Substitutions in a minibinder against a Corynebacterium CinA family protein

The starting design was a 72-residue minibinder that lay with two helices against a CinA family protein from Corynebacterium, at a site formed by a strand, a loop and a helix of the target. All structures and binding effects described here were predicted by computation, and none was measured in a laboratory.

Target sequence, possibly a single domain of the protein: MLELLEARSQTLATCESLTAGGVAARLADIPGASAVLQGGLVTYSADLKVLLAGVDRDLITRYGVVSAECAQAMAAGARKACRTDWAVSLTGVAGPGPADGRAAGDVYIAVAGPTSASSAVQLYHWPNLTRGQVRENSVRAALRLLLSVLSTG

Starting design: MLKKEEKEEILEELIEAYFEVHDAGFLIRMLFKKTGKLDTKEGRKEFKKIEKKALKMKDIIEKAIEKVQNAN

Modelled complex:
């Protein structure tokens, strides 16, 4: 994944909620990440999704923070704020119990690319994983989704 | 009956199976998009059947995860 972006001279940012920087950290562990990863936003609260990622407050009121719409807006906002070619966003409920109108283990992950055709959003549903497992597998899911989008583009 | 290490190994295999099903569904959707099938009512209906089967497979995997998590 980082090799593909580096070969294209393209950059990446993250916008993370439940993973709290875990995606960016995982990417930074890979040698050569600095050529691609520019940084990211940790928008753990709804207010920071608005303030830092530019997510419309009315969108959050209408769809909630754990929604396809919010994940898409987070990715688009991070791409703009960080001035990158790509961004990946994650918003969901790590658990244990439900939050934000969603069950524990519901996670939306979005990718925003240079064109609308290169964008994607996916819902992951892990009702039987622990909080730590949901957060860890959200990191894995974000990297897998980004690779899938890049590989089909 | 299951040791902690065996539980963790089985859980990881089940989680990987979940990802394989999920990623296959996504890639099939992208193929339908590239070939123009998602621009047609028939193509969208065909993909909905595939998506439904992928969701059922993921649900089966989640139930297996529940059983392993609750094993002694």
């Amino acid at each position: 994944m980082l090799e593909l972006l580096e070969a294209r001279s393209q950059t990446l940012a993250t916008c993370e909620s439940l993973t709290a920087g875990g995606v960016a950290a995982r990417l930074a562990d890979i040698p050569g990440a600095s050529a691609v990863l520019q940084g990211g936003l940790v928008t753990y609260s709804a207010d920071l999704k608005v303030l830092l990622a530019g997510v419309d407050r009315d969108l959050i009121t209408r769809y909630g923070v754990v929604s396809a719409e919010c994940a898409q807006a987070m990715a688009a906002g991070a791409r703009k704020a960080c001035r990158t070619d790509w961004a990946v966003s994650l918003t969901g409920v790590a658990g244990p119990g439900p939050a934000d109108g969603r069950a524990a283990g519901d996670v939306y992950i979005a990718v925003a690319g240079p064109t609308s055709a290169s964008s994607a959003v996916q819902l992951y549903h892990w009702p039987n994983l622990t909080r730590g497992q949901v957060r860890e597998n959200s990191v894995r899911a974000a990297l897998r989704l980004l690779l899938s989008v890049l590989s089909t583009g | 009956m299951l040791k902690k290490e065996e539980k963790e190994e089985i859980l990881e295999e089940l989680i990987e199976a979940y990802f394989e099903v999920h990623d296959a569904g996504f890639l099939i959707r992208m193929l339908f998009k590239k070939t123009g099938k998602l621009d047609t009512k028939e193509g969208r209906k065909e993909f909905k059947k595939i998506e439904k089967k992928a969701l059922k497979m993921k649900d089966i995997i989640e139930k297996a995860i529940e059983k392993v998590q609750n094993a002694n």

The binder's first helix ran along the target's strand and helix. Its acidic E12, E16, E20 and D23 formed salt bridges with target R140 or R144, while I15, Y18, F19 and F26 rested against nonpolar and polar side chains. The second helix met the target loop around N128 through binder E62, I65, E66 and Q69. This design was the initial running best, and each trial was made from and compared with the running best of the time.

Trial 1 changed F to L at position 26, and the variant was predicted to bind much more weakly. Binder F26, in the first helix, had covered target A120, Q122, L145, S148 and V149. With leucine, the binder could not be placed reliably. Leucine is also hydrophobic, so the loss suggests that this patch favors the size or flat shape of the ring.

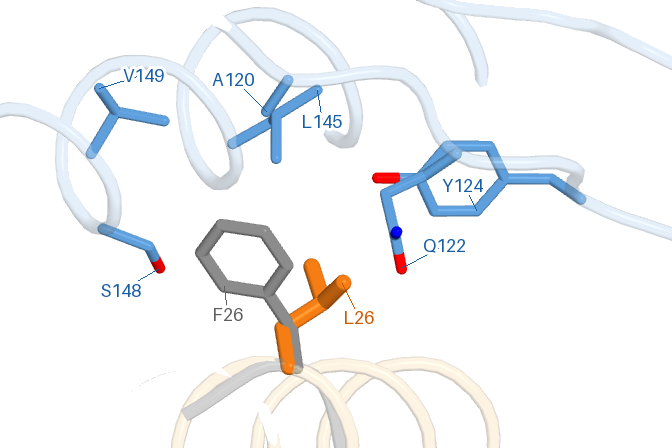
F to L at position 26, overlaid on the earlier pose near target A120, Q122, Y124, L145, S148 and V149, with the old side chain gray, the new one orange and target residues blue. The close-ups each come from a single predicted structure, whose polar contacts are dashed; the discussion ignores those that don't recur across predictions.

Trial 2 combined D to S at position 23, E to L at position 62 and I to L at position 65. Predicted binding was far weaker, and no dependable pose emerged. Serine lacked the charge that had paired binder D23 with target R144. In the second helix, E62 had lain against target W126 and P127, and I65 against N128. Any of the three substitutions could have been responsible.

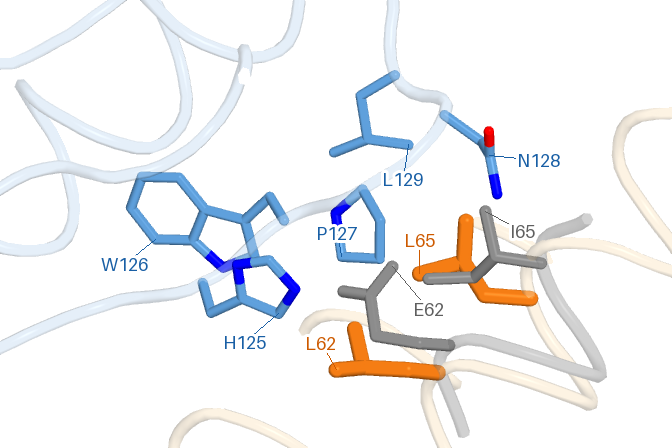
E to L at position 62 and I to L at position 65, beside target H125 to L129.

In trial 3, E to K at position 20, F to M at position 26 and E to Q at position 66 gave a variant predicted to bind much more weakly. Its placement was uncertain. Lysine put a positive charge where binder E20 had paired with target R144, and methionine removed the ring at 26. Either seems more disruptive than glutamine replacing binder E66 beside target N128, but the effects were not separated.

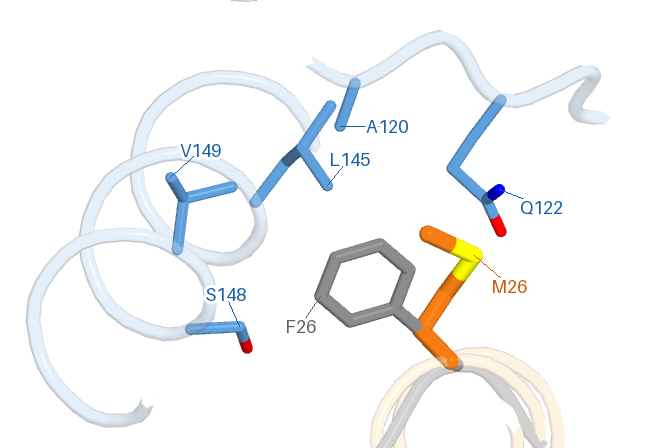
F to M at position 26, overlaid on the earlier pose near target A120, Q122, L145, S148 and V149.

Trial 4 made the single substitution E to Q at position 16. Predicted binding weakened sharply, leaving no trustworthy pose. Binder E16 had formed salt bridges with both target R140 and R144. Glutamine is nearly the same size but neutral, which points to the negative charge as the important feature.

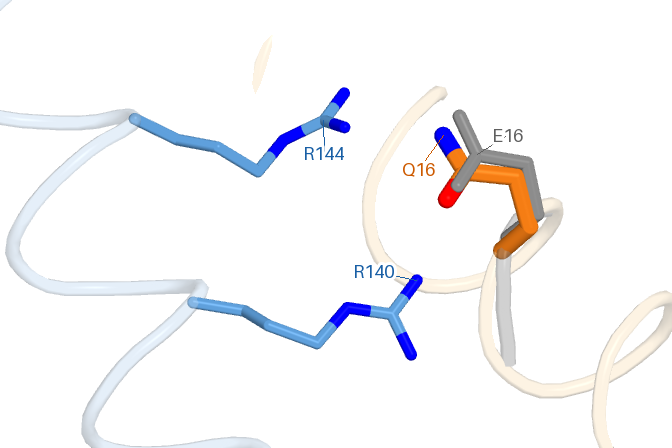
E to Q at position 16, overlaid on the earlier pose with target R140 and R144.

With L to E at position 11, the trial 5 variant was predicted to bind far more weakly and had no well-defined position on the target. Binder L11 had only grazed target Q133, so its contacts did not explain the result. One possibility is that leucine helps hold the binder's own helices together.

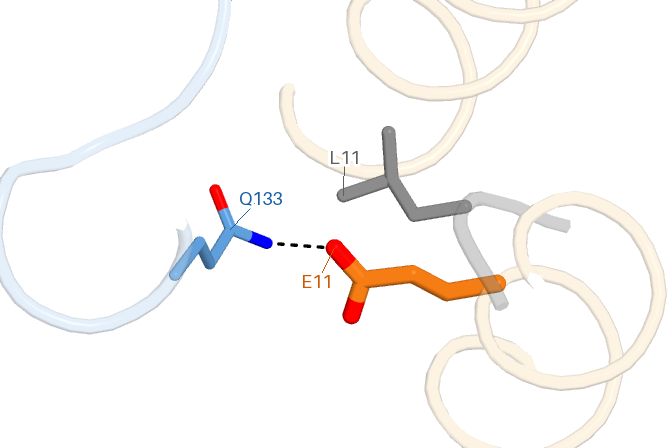
L to E at position 11, near target Q133.

Trial 6 introduced F to D at position 19, E to L at position 20 and E to Q at position 66. This variant was predicted to bind much more weakly, and its pose was unresolved. Binder F19 had sat among target W126, N137, R140, A141 and R144, where a small charged aspartate would probably fill the space poorly. Leucine at 20 also could not form the salt bridge with target R144, so no single cause stood out.

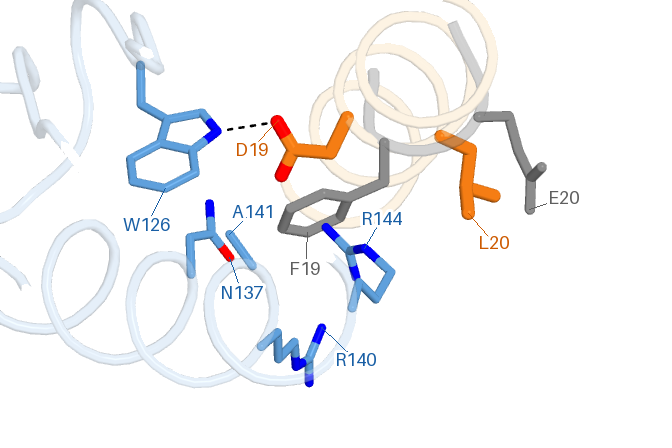
F to D at position 19 and E to L at position 20, with target W126, N137, R140, A141 and R144.

Trial 7 brought together F to L at position 19, H to Q at position 22 and D to E at position 23. The variant was predicted to bind more tightly and became the running best. Binder L19 kept the contacts with target R140, A141 and R144, and touched Y124 in place of W126 and N137. Binder Q22 stayed against target Q122 and Y124, but hydrogen bonded to the L123 backbone where histidine had bonded to Q122. The longer binder E23 retained the R144 salt bridge and added a hydrogen bond to target S148.

Elsewhere, binder F26 lost contact with target Q122 and L145, and binder E62 lost its backbone hydrogen bond to N128. The new polar contacts may have outweighed these losses, although the gain could be credited only to the three substitutions together.

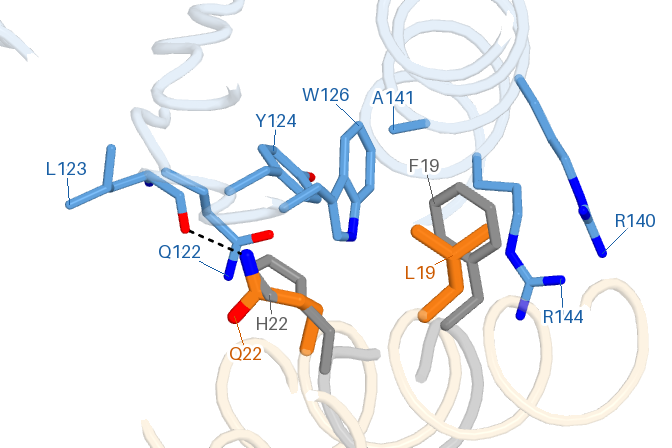
F to L at position 19 and H to Q at position 22, with target Q122, L123, Y124, W126, R140, A141 and R144.

Trial 8 changed I to V at position 15, Y to F at position 18 and Q to I at position 22. Much weaker binding was predicted, with no reliable pose. Valine shortened a side chain that had reached target L129 and N137. Phenylalanine and isoleucine lacked the polar groups available to binder Y18 and Q22, which had hydrogen bonded to the target backbone at H125 and L123. Together the substitutions may have loosened the hold on the target strand.

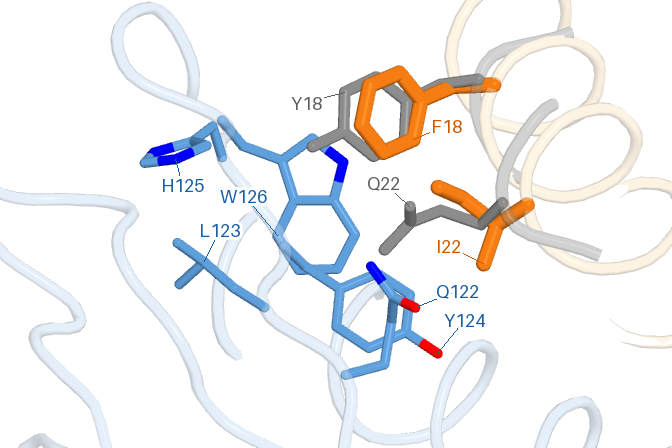
Y to F at position 18 and Q to I at position 22, along target Q122 to W126.

Trial 9 comprised I to F at position 15, E to D at position 23 and M to L at position 30. The resulting design was predicted to bind far more weakly and could not be positioned with confidence. Binder M30 had only brushed target T152, and aspartate at 23 had been compatible with the starting pose. Crowding by the new ring near target L129 and N137 was therefore a plausible but untested explanation.

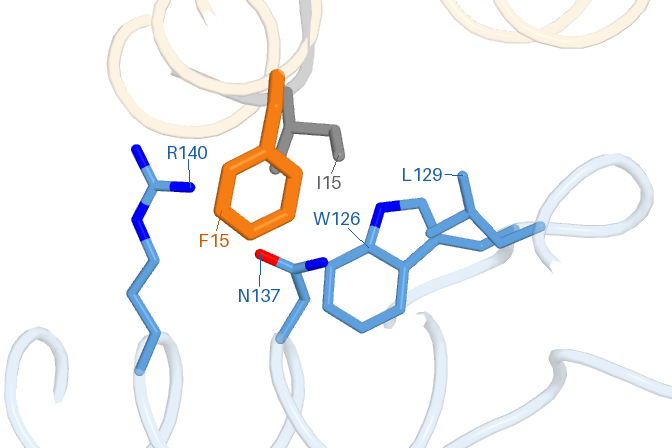
I to F at position 15, overlaid on the earlier pose near target W126, L129, N137 and R140.

Trial 10 replaced E with N at position 62. Predicted to bind more tightly, this variant took over as the running best. The binder's glutamate had leaned against target W126 and P127. Asparagine kept the P127 contact and formed a hydrogen bond to the backbone of target H125. Its short, neutral amide, which can donate hydrogen bonds as well as accept them, appeared better suited to the end of the target strand.

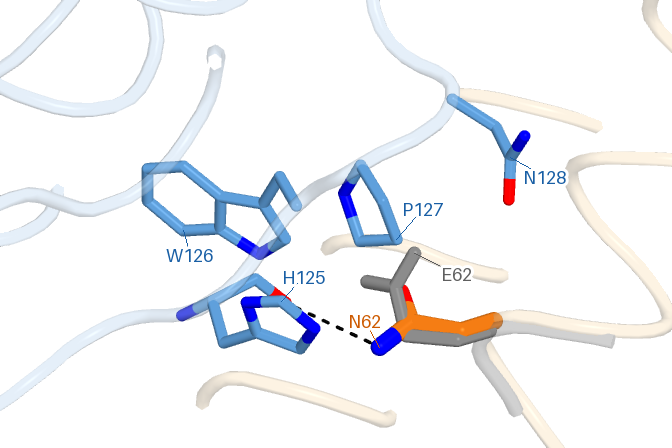
E to N at position 62, beside target H125, W126, P127 and N128.

In trial 11, L to Q at position 19, Q to K at position 22 and L to A at position 27 led to far weaker predicted binding. No convincing pose was found. Glutamine brought a polar group into the site between target Y124 and A141, and lysine replaced the amide that had bonded to the target L123 backbone. Both seemed likelier causes than trimming binder L27, which had scarcely reached target T152.

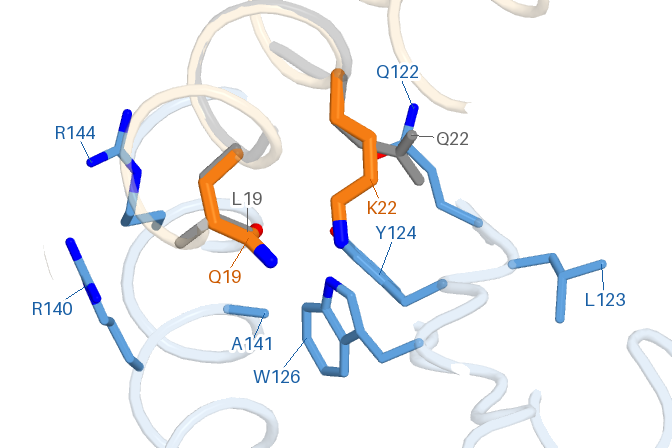
Q to K at position 22 and L to Q at position 19, overlaid on the earlier pose with target Q122, L123, Y124, W126, R140, A141 and R144.

Trial 12 changed K to T at position 34. The variant was predicted to bind about as tightly as the running best and was not kept. The shorter threonine lost lysine's hydrogen bond to the target T152 backbone, and binder E23 lost its bond to S148. Meanwhile, binder Y18, Q22 and F26 gained contacts with target Y124, Q122 and A120, respectively. The bond at 34 thus seemed dispensable, perhaps because of this compensation.

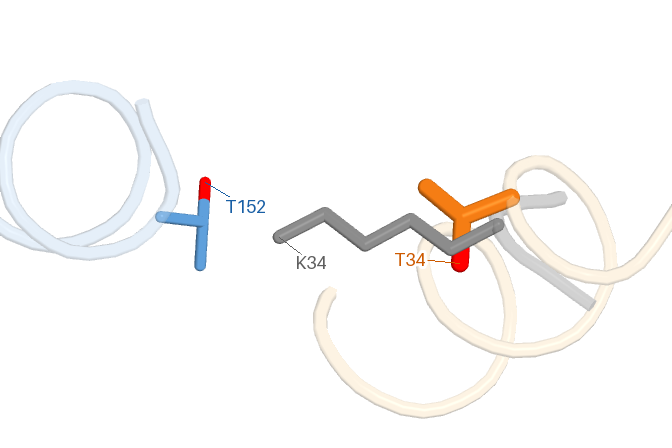
K to T at position 34, near target T152.

After Q to R at position 22 in trial 13, the binder was predicted to bind much more weakly and lacked a credible pose. Binder Q22 had fitted against target Q122 and Y124 while bonding to the L123 backbone. Arginine may be too long or too strongly charged for a site that had accommodated histidine and glutamine.

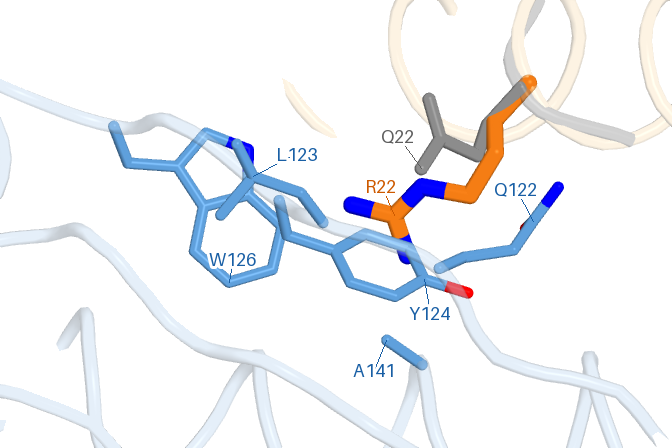
Q to R at position 22, overlaid on the earlier pose with target Q122, L123, Y124, W126 and A141.

Trial 14 combined F to M at position 26, N to Q at position 62 and Q to H at position 69. Predicted binding fell steeply, and the pose became uncertain. The substitutions removed the ring against target L145, S148 and V149, lengthened the amide that bonded to target H125, and replaced the glutamine that bonded to target N128 and Q133. The result agreed with the earlier losses on replacing binder F26 but did not isolate that position.

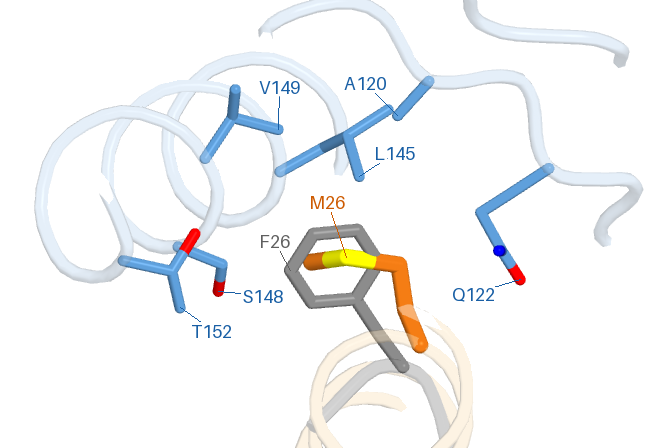
F to M at position 26, with target A120, Q122, L145, S148, V149 and T152.

Trial 15 introduced E to H at position 23, E to K at position 66 and Q to E at position 69, and the variant was predicted to bind more weakly. Binder H23 still bonded to target S148 but lost the R144 salt bridge. Binder K66 remained against target N128. Binder E69, lacking glutamine's hydrogen bond donor, lost the bonds to the target N128 backbone and Q133, and binder I65 lost contact with N128. New contacts from binder I15, Y18 and Q22 apparently did not compensate.

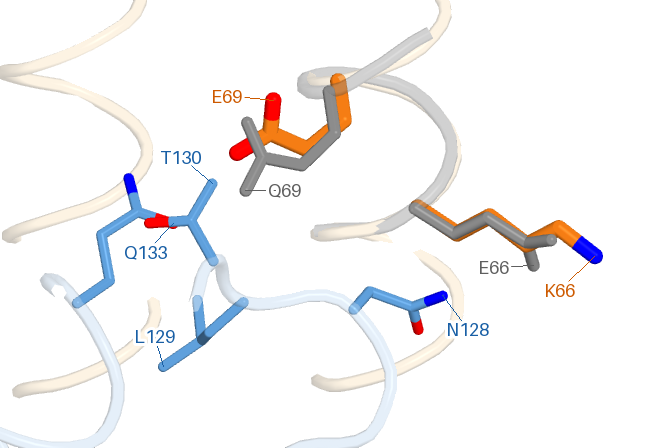
Q to E at position 69 and E to K at position 66, with target N128, L129, T130 and Q133.

Trial 16 changed E to D at position 20, with essentially no change in predicted binding. Binder D20 kept the salt bridge with target R144, suggesting that either acid could reach it. The running best was retained.

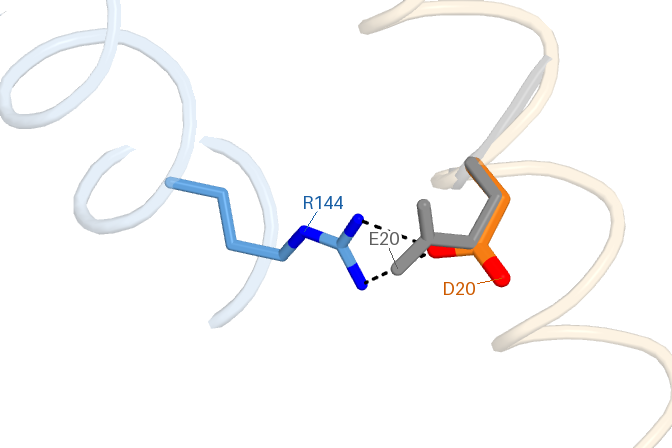
E to D at position 20, with target R144.

Trial 17 tested E to K at position 66 alone. The variant was predicted to bind about equally well and was not carried forward. Lysine rested against target N128 as glutamate had, so this contact appeared indifferent to charge. That made positions 23 and 69 the likelier sources of the loss in trial 15.

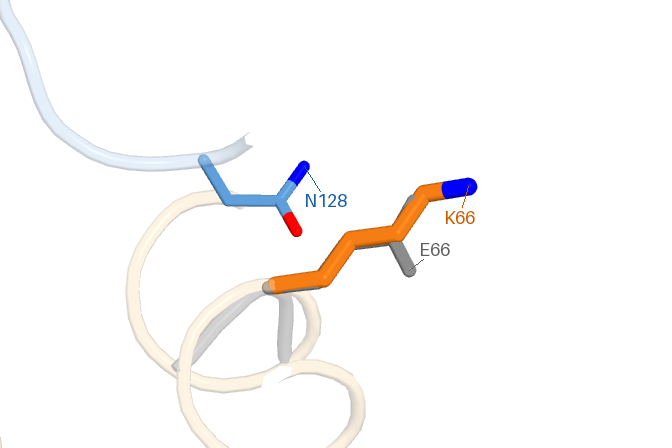
E to K at position 66, with target N128.

The best design overall came from trial 10 and carried F to L at position 19, H to Q at position 22, D to E at position 23 and E to N at position 62. It was predicted to bind more tightly than the starting design, with a confidently modelled interface.

Final design: MLKKEEKEEILEELIEAYLEVQEAGFLIRMLFKKTGKLDTKEGRKEFKKIEKKALKMKDIINKAIEKVQNAN

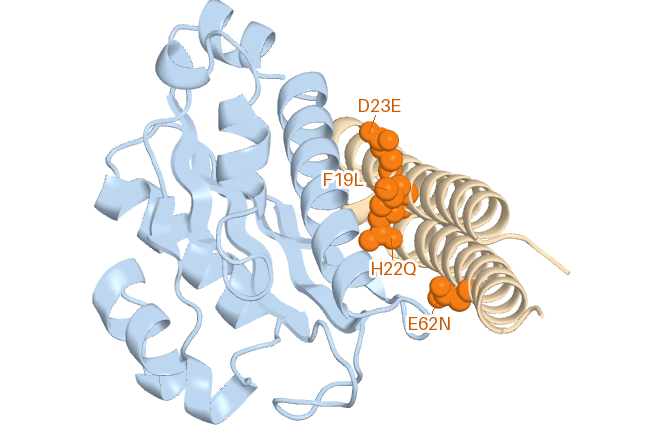
The final complex, with the target pale blue, the binder pale orange and the side chains that differ from the start shown as orange spheres.

For this target, the predictions favored acidic binder residues facing R140 and R144: glutamate at 16, either acid at 20, and an acid at 23, where glutamate also reached target S148. They favored phenylalanine at binder position 26, over target L145 and V149. Less certainly, because these positions changed only in combinations, they favored isoleucine at 15 and a hydrophobic residue at 19.

Along the target's strand and loop, the predictions favored neutral side chains able to hydrogen bond to its backbone: binder Y18, Q22, N62 and Q69, with the most direct evidence for N62. Binder positions 34 and 66 each tolerated a quite different residue. The clearest things to avoid were neutralizing position 16, exchanging the ring at 26 for leucine, placing arginine at 22, and putting glutamate in place of leucine at 11.